Side-chain edits to a helical minibinder against a bacterial thioesterase

The starting design was an 85-residue minibinder that lay with its first helix across several strands of the target, a thioesterase from Gammaproteobacteria. All structures and outcomes described here were computed, and none was measured in an experiment.

Target sequence: MVVHQGVAHPNMCDIMGHMTTRYYVAMFDDASYHFLFKAFGWAGDHAQTEGVGWADVKHVIDYADEVGAGDLLEISAQLEKIGGKSLTVSYSMFNISRNNLAATLQSTSVYFDLTARKAIPITDAMRDQASTYLAPASP

Starting binder sequence: SSRRERRRELKRELRRTEQVIEYKAQQIESNKREIRRARRMIREDPENAAYWKFELRELQERLEYNQERLEENLERYRELKRELA

The two are predicted to dock like this:
């Protein structure tokens, strides 16, 4: 599922013309908001109106190839696991311009009550809503 | 030797091509699931049918694009295998 489309603008790159790691992370973060909206109907305004959100617990990023100034990027998401209170999502940053996989992120986050300041269970309704995005088990 | 260097380079490119093939195959399967969902939602959510029809069209174009890119990468894979033979 595609969750972000971007470009490596020159101001995201070092003097060698390579996108710096902060912008890989920024684009993955943008992608995570779009994923949560598509999967659960959750957006940042729900923090204000519903008092619920998602808290990042762990990010594992593998940088596979450099991204050059002007490269067109696409990030796709795959829901790997829905735990009791946690969510595991894999994101892939694909470089359309170079036809390669630039980086991957495995993200673990928890469903969070912002008022009580604690992790809360992912509901059965949320599980059903997101089930169409759940990756099949590996063979 | 430069022959050994060339083979190492070809092997690295082969591995990258394999990764792209696997990625594109996963995107195609994801696209197919999303298309099925969008078609279902046109029937089950008629109030938002225009949104779901737009989404369906976007997903169909994306599936076609990914299938074409997969074929290109499969051809590249076959070329690299021949050169490494």
């Amino acid at each position: 599922m595609v969750v972000h489309q971007g470009v490596a603008h020159p101001n995201m790159c070092d003097i060698m013309g390579h996108m710096t790691t902060r912008y890989y992370v920024a684009m993955f973060d943008d992608a995570s908001y779009h994923f949560l909206f598509k999967a659960f109907g959750w957006a940042g305004d729900h923090a204000q109106t519903e008092g619920v959100g998602w808290a990042d617990v762990k990010h594992v990023i593998d940088y596979a190839d450099e991204v050059g100034a002007g490269d067109l990027l696409e990030i796709s998401a795959q829901l790997e696991k829905i735990g009791g209170k946690s969510l595991t999502v894999s994101y892939s940053m694909f470089n359309i311009s170079r036809n390669n996989l630039a980086a991957t992120l495995q993200s673990t986050s928890v469903y969070f009550d912002l008022t009580a300041r604690k992790a809360i269970p992912i509901t059965d309704a949320m599980r059903d809503q997101a089930s169409t995005y759940l990756a099949p088990a590996s063979p | 030797s430069s022959r050994r260097e060339r083979r190492r380079e070809l092997k690295r490119e082969l591995r990258r091509t394999e990764q792209v093939i696997e990625y594109k195959a996963q995107q195609i399967e994801s696209n197919k699931r999303e298309i099925r969902r969008a078609r279902r939602m046109i029937r089950e959510d008629p109030e938002n049918a225009a949104y779901w029809k737009f989404e369906l069209r976007e997903l169909q174009e994306r599936l076609e694009y990914n299938q074409e890119r997969l074929e290109e990468n499969l051809e590249r894979y076959r070329e690299l295998k021949r050169e490494l033979a």

Midway along that helix, the binder's Val20, Tyr23 and Lys24 gathered around the target's Phe94. Tyr23 also rested against target Ser92 and Leu101 and, like binder Gln27, hydrogen-bonded to target Ser76. At one end, binder Arg16 formed a salt bridge with target Asp65. Toward the other, binder Ser30 and Glu34 met target Met1, and binder Arg37 reached target Thr132 and Tyr133. From the second helix, Arg62 engaged the target's Val2 and Glu74, and Asn73 its Asn99.

Each candidate was made from the best design so far, the incumbent, and compared with it.

The first candidate, V20A, outperformed the starting design by a wide margin in silico. Alanine still packed against the target's Phe94, as valine had. Binder Tyr23 gained a hydrogen bond to target Glu74 and gave up target Leu101, which binder Gln19 now contacted. The smaller side chain may have let the helix settle more comfortably over the aromatic ring. This candidate became the incumbent.

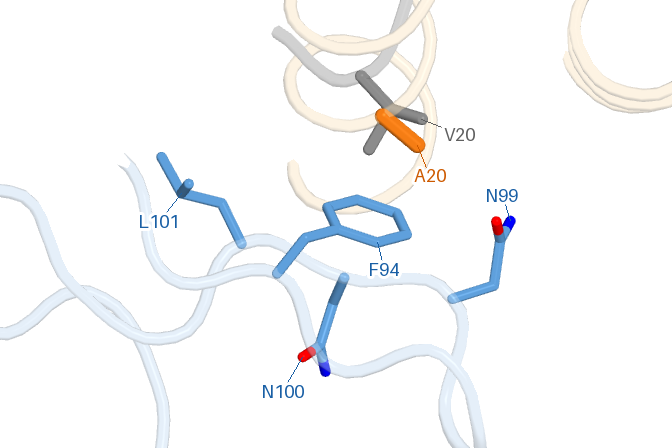
V20A near target Phe94, Asn99, Asn100 and Leu101, with the old side chain in gray, the new one in orange and target residues in blue. Only one of the repeated predictions is pictured each time, with dashes for its possible hydrogen bonds; only those that persist from model to model count as bonds in the text.

R16K+Y23R+R62Y scored far below the incumbent, and no reliable bound arrangement emerged. The edits replaced both arginines that paired with the target's Asp65 and Glu74, along with the tyrosine lying over its Ser92 and Phe94. Their separate effects could not be told apart.

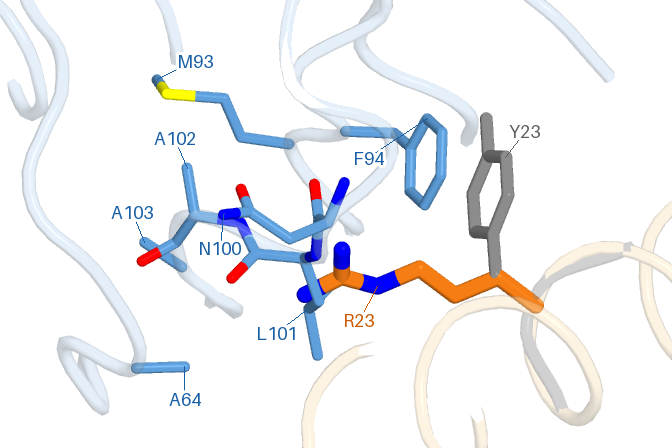
Y23R, overlaid on the earlier design's pose, with target residues including Phe94, Asn100 and Leu101.

With Q27N, computed binding went down. The shorter amide on the first helix kept the hydrogen bond to target Ser76, but binder Arg62 lost its salt bridge to target Glu74, and binder Lys24 left target Phe94 for a hydrogen bond with Asn99. Reaching the same serine with a shorter side chain may have pulled the neighbors out of place.

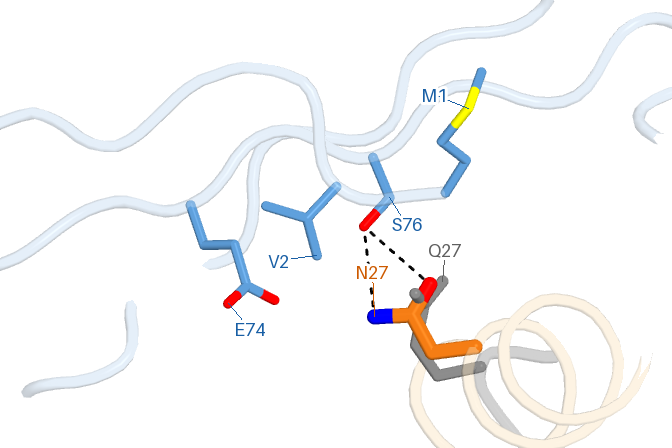
Q27N beside target Met1, Val2, Glu74 and Ser76.

Y23W+Y65W+N73Q ranked far lower and could not be placed on the target with confidence. Binder Tyr23 had hydrogen-bonded to target Glu74 and Ser76, and tryptophan is bulkier and lacks its hydroxyl. That was a plausible cause, although the second helix also changed where it had grazed target Ile96 and bonded to Asn99.

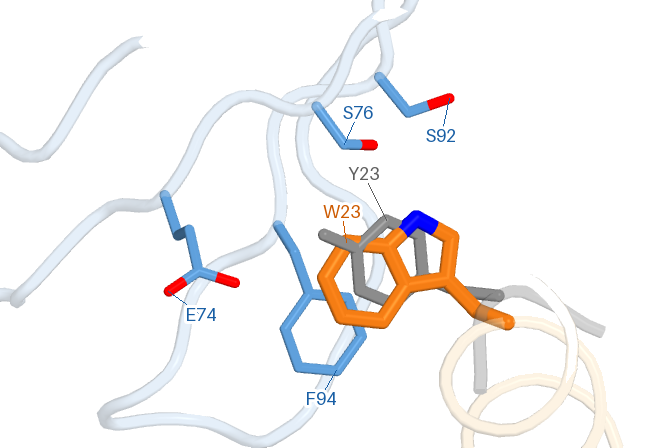
Y23W with target Glu74, Ser76, Ser92 and Phe94.

Y65R underperformed in silico. The tyrosine on the binder's second helix had only brushed target Ile96, and the arginine found no lasting partner. A charged group may suit that hydrophobic neighbor less well, but so small a change in contacts did not really explain the result.

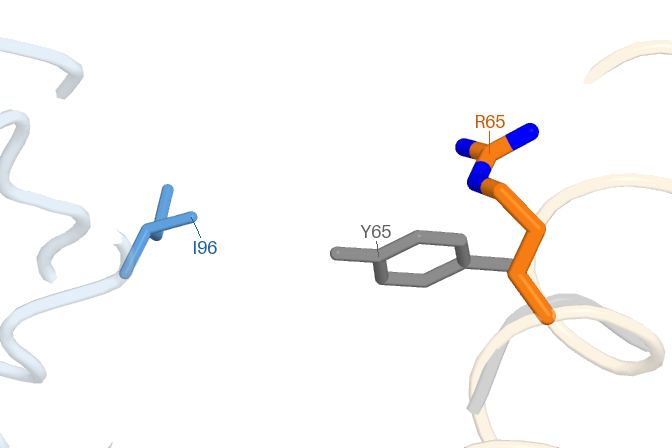
Y65R near target Ile96.

Y23M+R33N+E34D was predicted to destabilize the complex severely, leaving its geometry uncertain. Methionine could offer hydrophobic packing but could not reproduce the hydrogen bonds of binder Tyr23. The other edits shortened side chains that had skimmed the target's Leu134 and Pro136 and packed against its Met1, so the tyrosine was only one suspect.

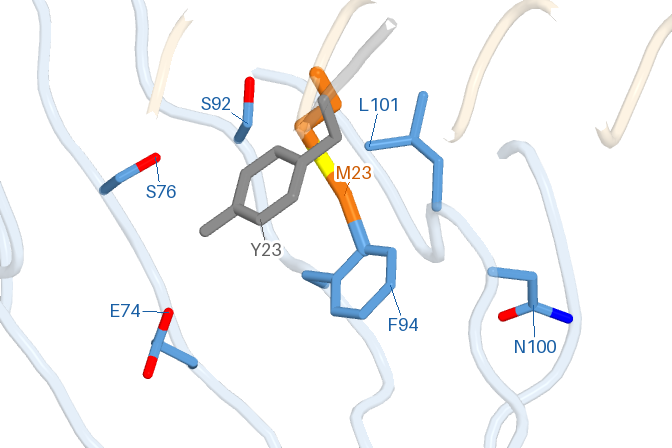
Y23M among target residues including Glu74, Ser76, Ser92 and Phe94.

Computed binding fell sharply with Q26M+E34R+R37K, and again the position of the binder was unresolved. Binder Gln26 had had no regular partner, while Glu34 and Arg37 had rested on target Met1 and Thr132. Reversing the charge at position 34, on a helix already rich in arginine, may have contributed, but that edit was not tested alone.

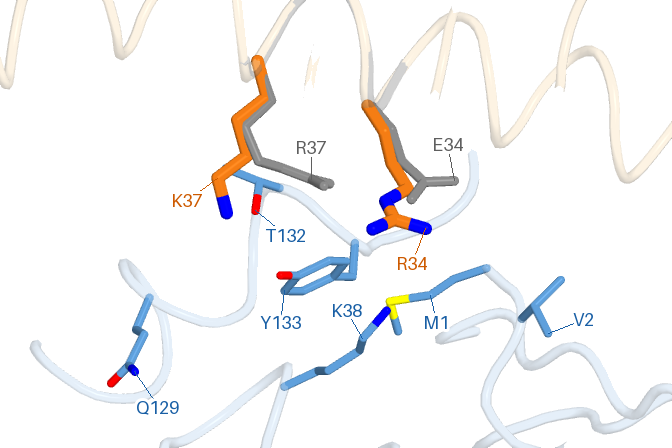
E34R and R37K, overlaid on the earlier design's pose, with target residues including Met1, Thr132 and Tyr133.

S30V+R62F+Y65H also scored far below the incumbent, with no dependable bound structure. Valine lacks the hydroxyl that let binder Ser30 bond to the backbone of target Met1, and phenylalanine cannot form a salt bridge with target Glu74. Either could have mattered, as could the histidine introduced near target Ile96.

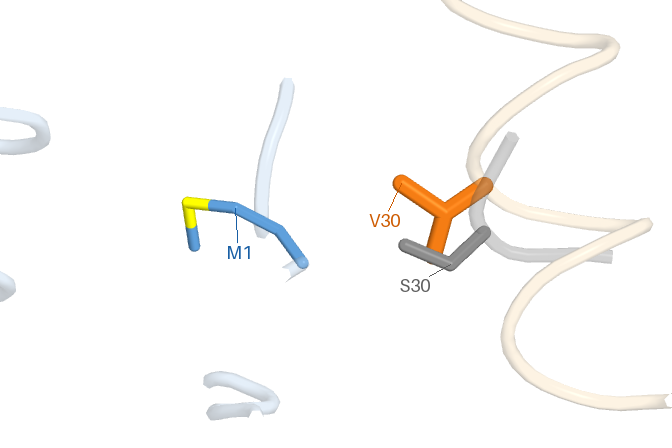
S30V beside target Met1.

R16D ranked lower than the incumbent. The aspartate still packed against target Asn100, but where arginine had paired with target Asp65, two negative charges now sat close together. Repulsion was the likely cost, though binder Lys24 also lost contact with target Phe94.

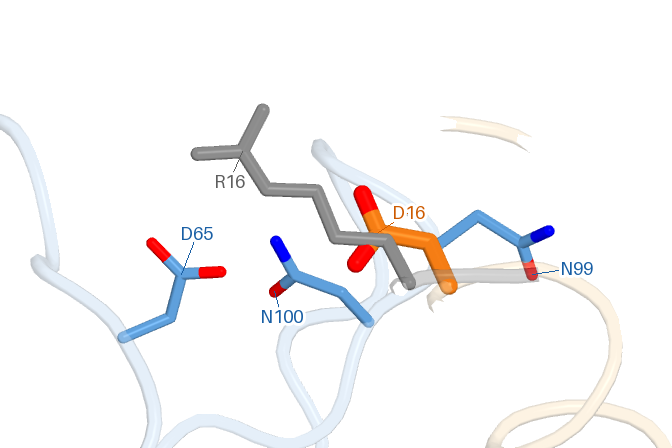
R16D with target Asp65, Asn99 and Asn100.

Y23E+R62A+N73D underperformed badly in silico and yielded no trustworthy pose. It put an acid in place of the binder tyrosine that had bonded to target Glu74, removed the arginine paired with that same glutamate, and added another acid where the binder had met target Asn99. Charge repulsion and lost aromatic packing may both have played a part.

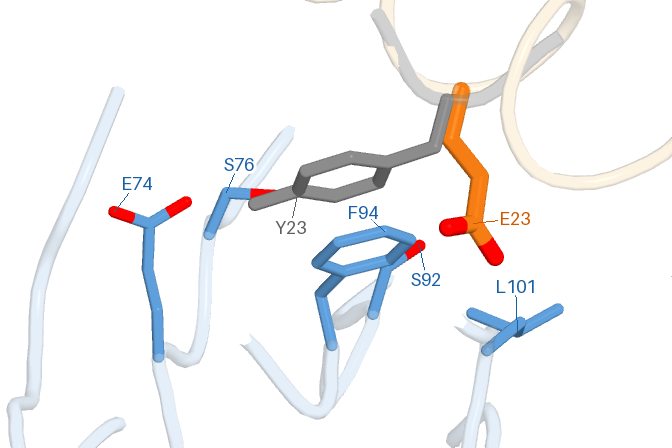
Y23E, overlaid on the earlier design's pose, with target Glu74, Ser76, Ser92, Phe94 and Leu101.

The single edit R62K was predicted to destabilize the complex. Arginine had reached from the second helix to pack on target Val2 and pair with Glu74, whereas lysine held neither contact. The charge was unchanged, which suggested that arginine's length and broad guanidinium group were what made the pairing possible.

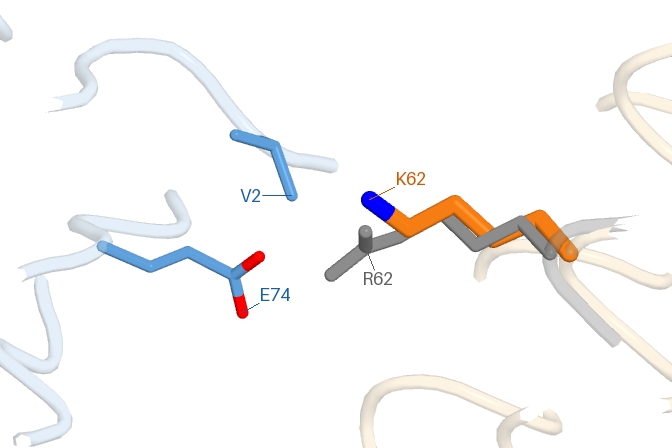
R62K with target Val2 and Glu74.

For K24R+Q27L+N73Q, computed binding went down steeply. Binder Arg24 paired with target Glu74 instead of packing on Phe94, while binder Arg62 lost its own bridge to that glutamate. Leu27 leaned on target Val2, and neither it nor binder Tyr23 now hydrogen-bonded to target Ser76. Gln73 preserved the bond to target Asn99. The new contacts apparently did not make up for the disrupted polar network.

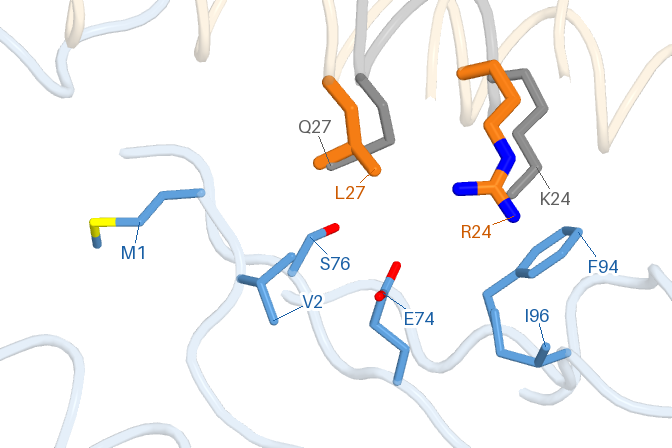
Q27L and K24R with target residues including Val2, Glu74, Ser76 and Phe94.

R16N ranked about level with the incumbent, which was retained. Asparagine kept the packing on target Asn100 without the salt bridge to Asp65, and binder Lys24 again slipped off target Phe94. Both losses were tolerated here, strengthening the inference that R16D had suffered from its negative charge.

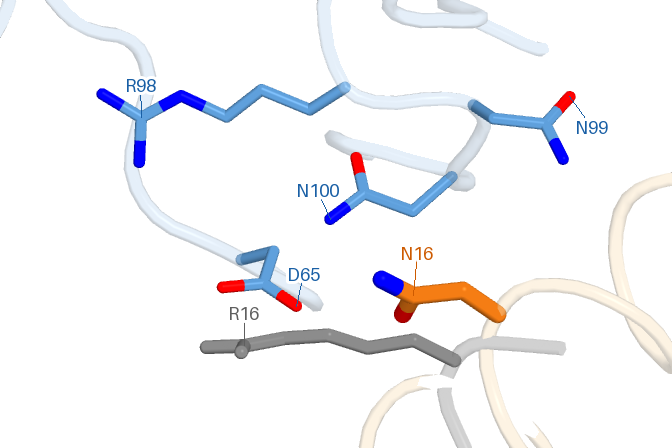
R16N with target Asp65, Arg98, Asn99 and Asn100.

E34Q left computed binding essentially unchanged and was not kept. Glutamate had packed against target Met1, and the similarly sized glutamine only grazed it. Neither the binder's negative charge nor close packing at this spot seemed essential.

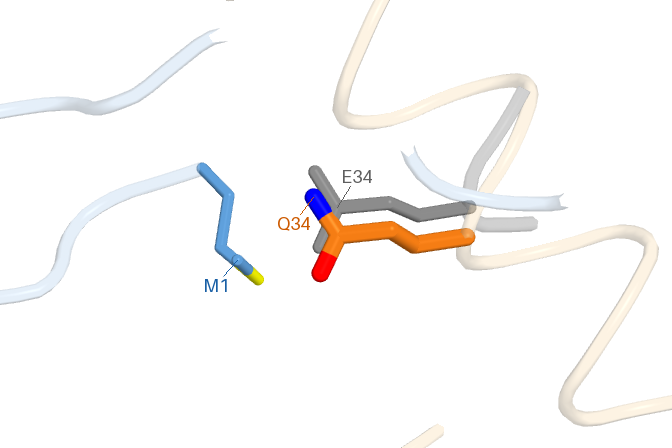
E34Q beside target Met1.

E18K+K24F+R37N scored above the incumbent and replaced it. Binder position 18 had no consistent target contact before or after. Phe24 packed on target Phe94 as lysine had, now ring against ring, and Asn37 added a hydrogen bond to target Thr132 while keeping the packing there. Binder Arg69 also gained a hydrogen bond to target Asn99. Aromatic packing and the new bonds were plausible contributors, but no edit could be credited individually.

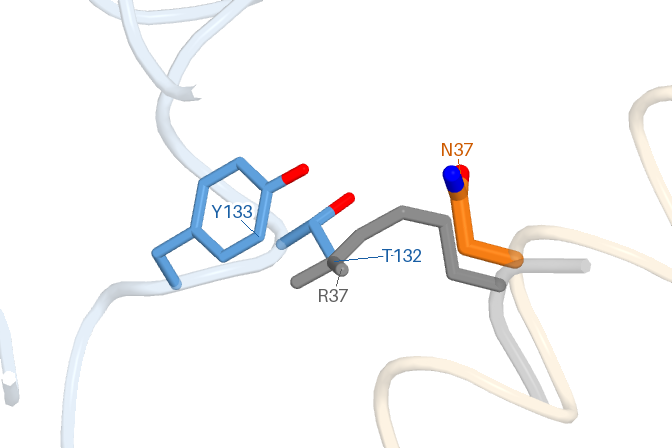
R37N with target Thr132 and Tyr133.

Y23R+R33K+R69Q ranked far below the new incumbent, with no convincing placement on the target. A flexible, charged arginine again replaced the binder ring lying over target Ser92 and Phe94. Binder Arg33 had made only glancing contacts, and Arg69 had bonded to target Asn99. The result fitted a need for Tyr23 without isolating it.

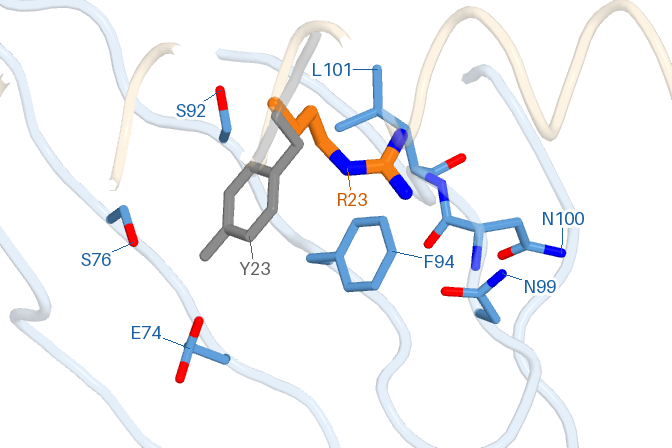
Y23R, overlaid on the earlier design's pose, with target residues including Glu74, Ser76, Ser92 and Phe94.

F24N+R62M+R69Y was predicted to destabilize the complex greatly. Binder Asn24 lost hold of target Phe94, and Met62 packed on target Val2 in place of the salt bridge to Glu74. Tyr69 both bonded to and packed against target Asn99, but binder Asn37 lost its hydrogen bond to target Thr132. The lost ring and charge pair probably outweighed the added packing.

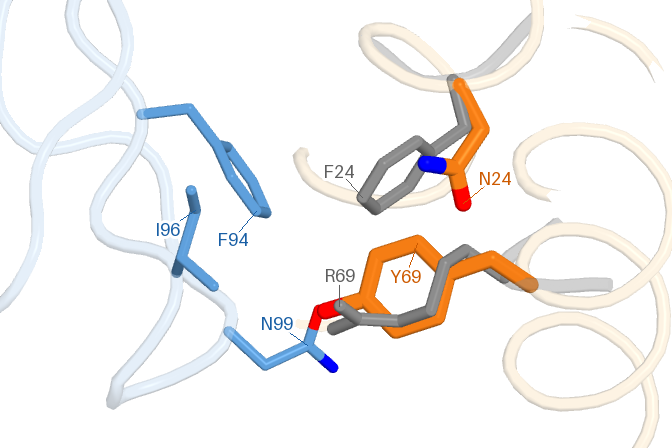
R69Y and F24N with target Phe94, Ile96 and Asn99.

R16W neither outperformed nor underperformed the incumbent appreciably, and it was set aside. Tryptophan packed on target Asn100 but gave up arginine's contacts with Asp65, while binder Gln19 gained a hydrogen bond to the backbone of target Leu101. Like asparagine earlier, it indicated that a neutral residue could serve at this edge.

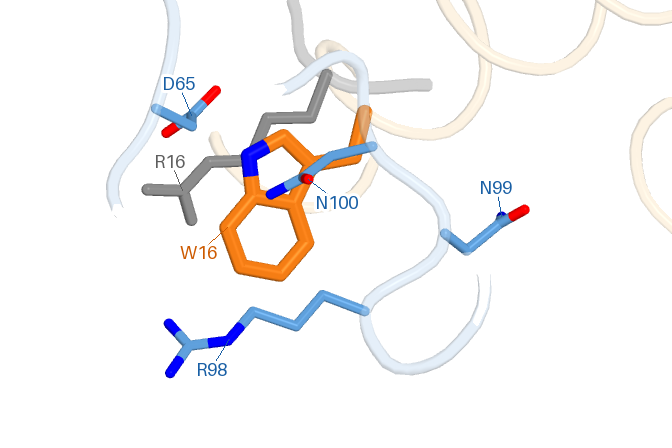
R16W with target Asp65, Arg98, Asn99 and Asn100.

Q26T+E34I+R62K scored about the same as the incumbent and did not displace it. Binder Gln26 had by now been bonding to and packing on target Gln78, which threonine scarcely reached, and Lys62 again failed to engage target Glu74. Ile34 packed on target Thr132 and Tyr133 instead of Met1, and binder Glu29 met target Pro136. Since R62K alone had ranked lower on the earlier incumbent, this new packing may have offset the losses.

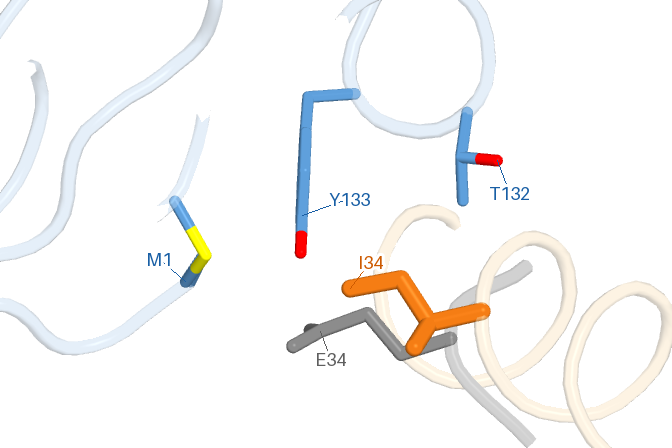
E34I with target Met1, Thr132 and Tyr133.

The best design overall therefore carried E18K+V20A+K24F+R37N. It ranked far higher than the starting design, and its interface was predicted with confidence.

Final binder sequence: SSRRERRRELKRELRRTKQAIEYFAQQIESNKREIRNARRMIREDPENAAYWKFELRELQERLEYNQERLEENLERYRELKRELA

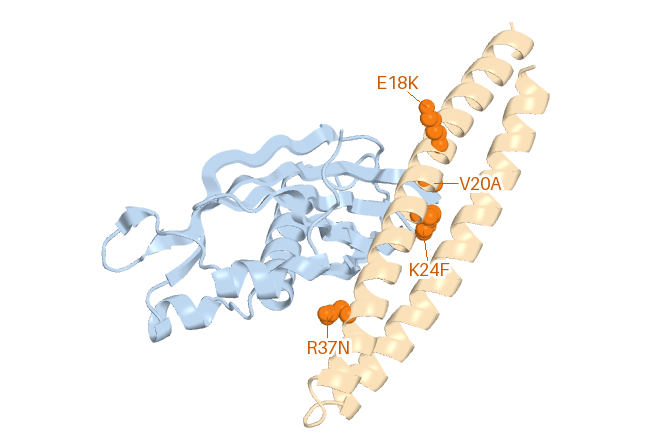
The whole final complex, with the target in pale blue, the binder in pale orange and side chains that differ from the start as orange spheres.

Against this target, the predictions favored a close fit around its Phe94. Alanine at binder position 20 was the one gain traced to a single edit, and phenylalanine at 24 belonged to the other improvement. Tyrosine at 23 combined packing on that ring with hydrogen bonds to target Glu74 and Ser76. Every candidate that replaced it fared far worse, although all carried other edits too.

Beside that core, the predictions favored polar side chains of the right reach: glutamine over asparagine at binder position 27 for target Ser76, and arginine over lysine at 62 for target Glu74. The final design also used Ser30 for the backbone of target Met1, Gln26 for target Gln78, Asn37 for target Thr132, and Arg69 and Asn73 for target Asn99, though none was tested alone.

The edges were more forgiving, accepting arginine, asparagine or tryptophan at binder position 16 and glutamate or glutamine at 34. The predictions argued against an acid facing target Asp65, arginine in place of binder Tyr65, and combinations that stripped the packing from the target's Phe94 or the polar partners from its Glu74 and Ser76.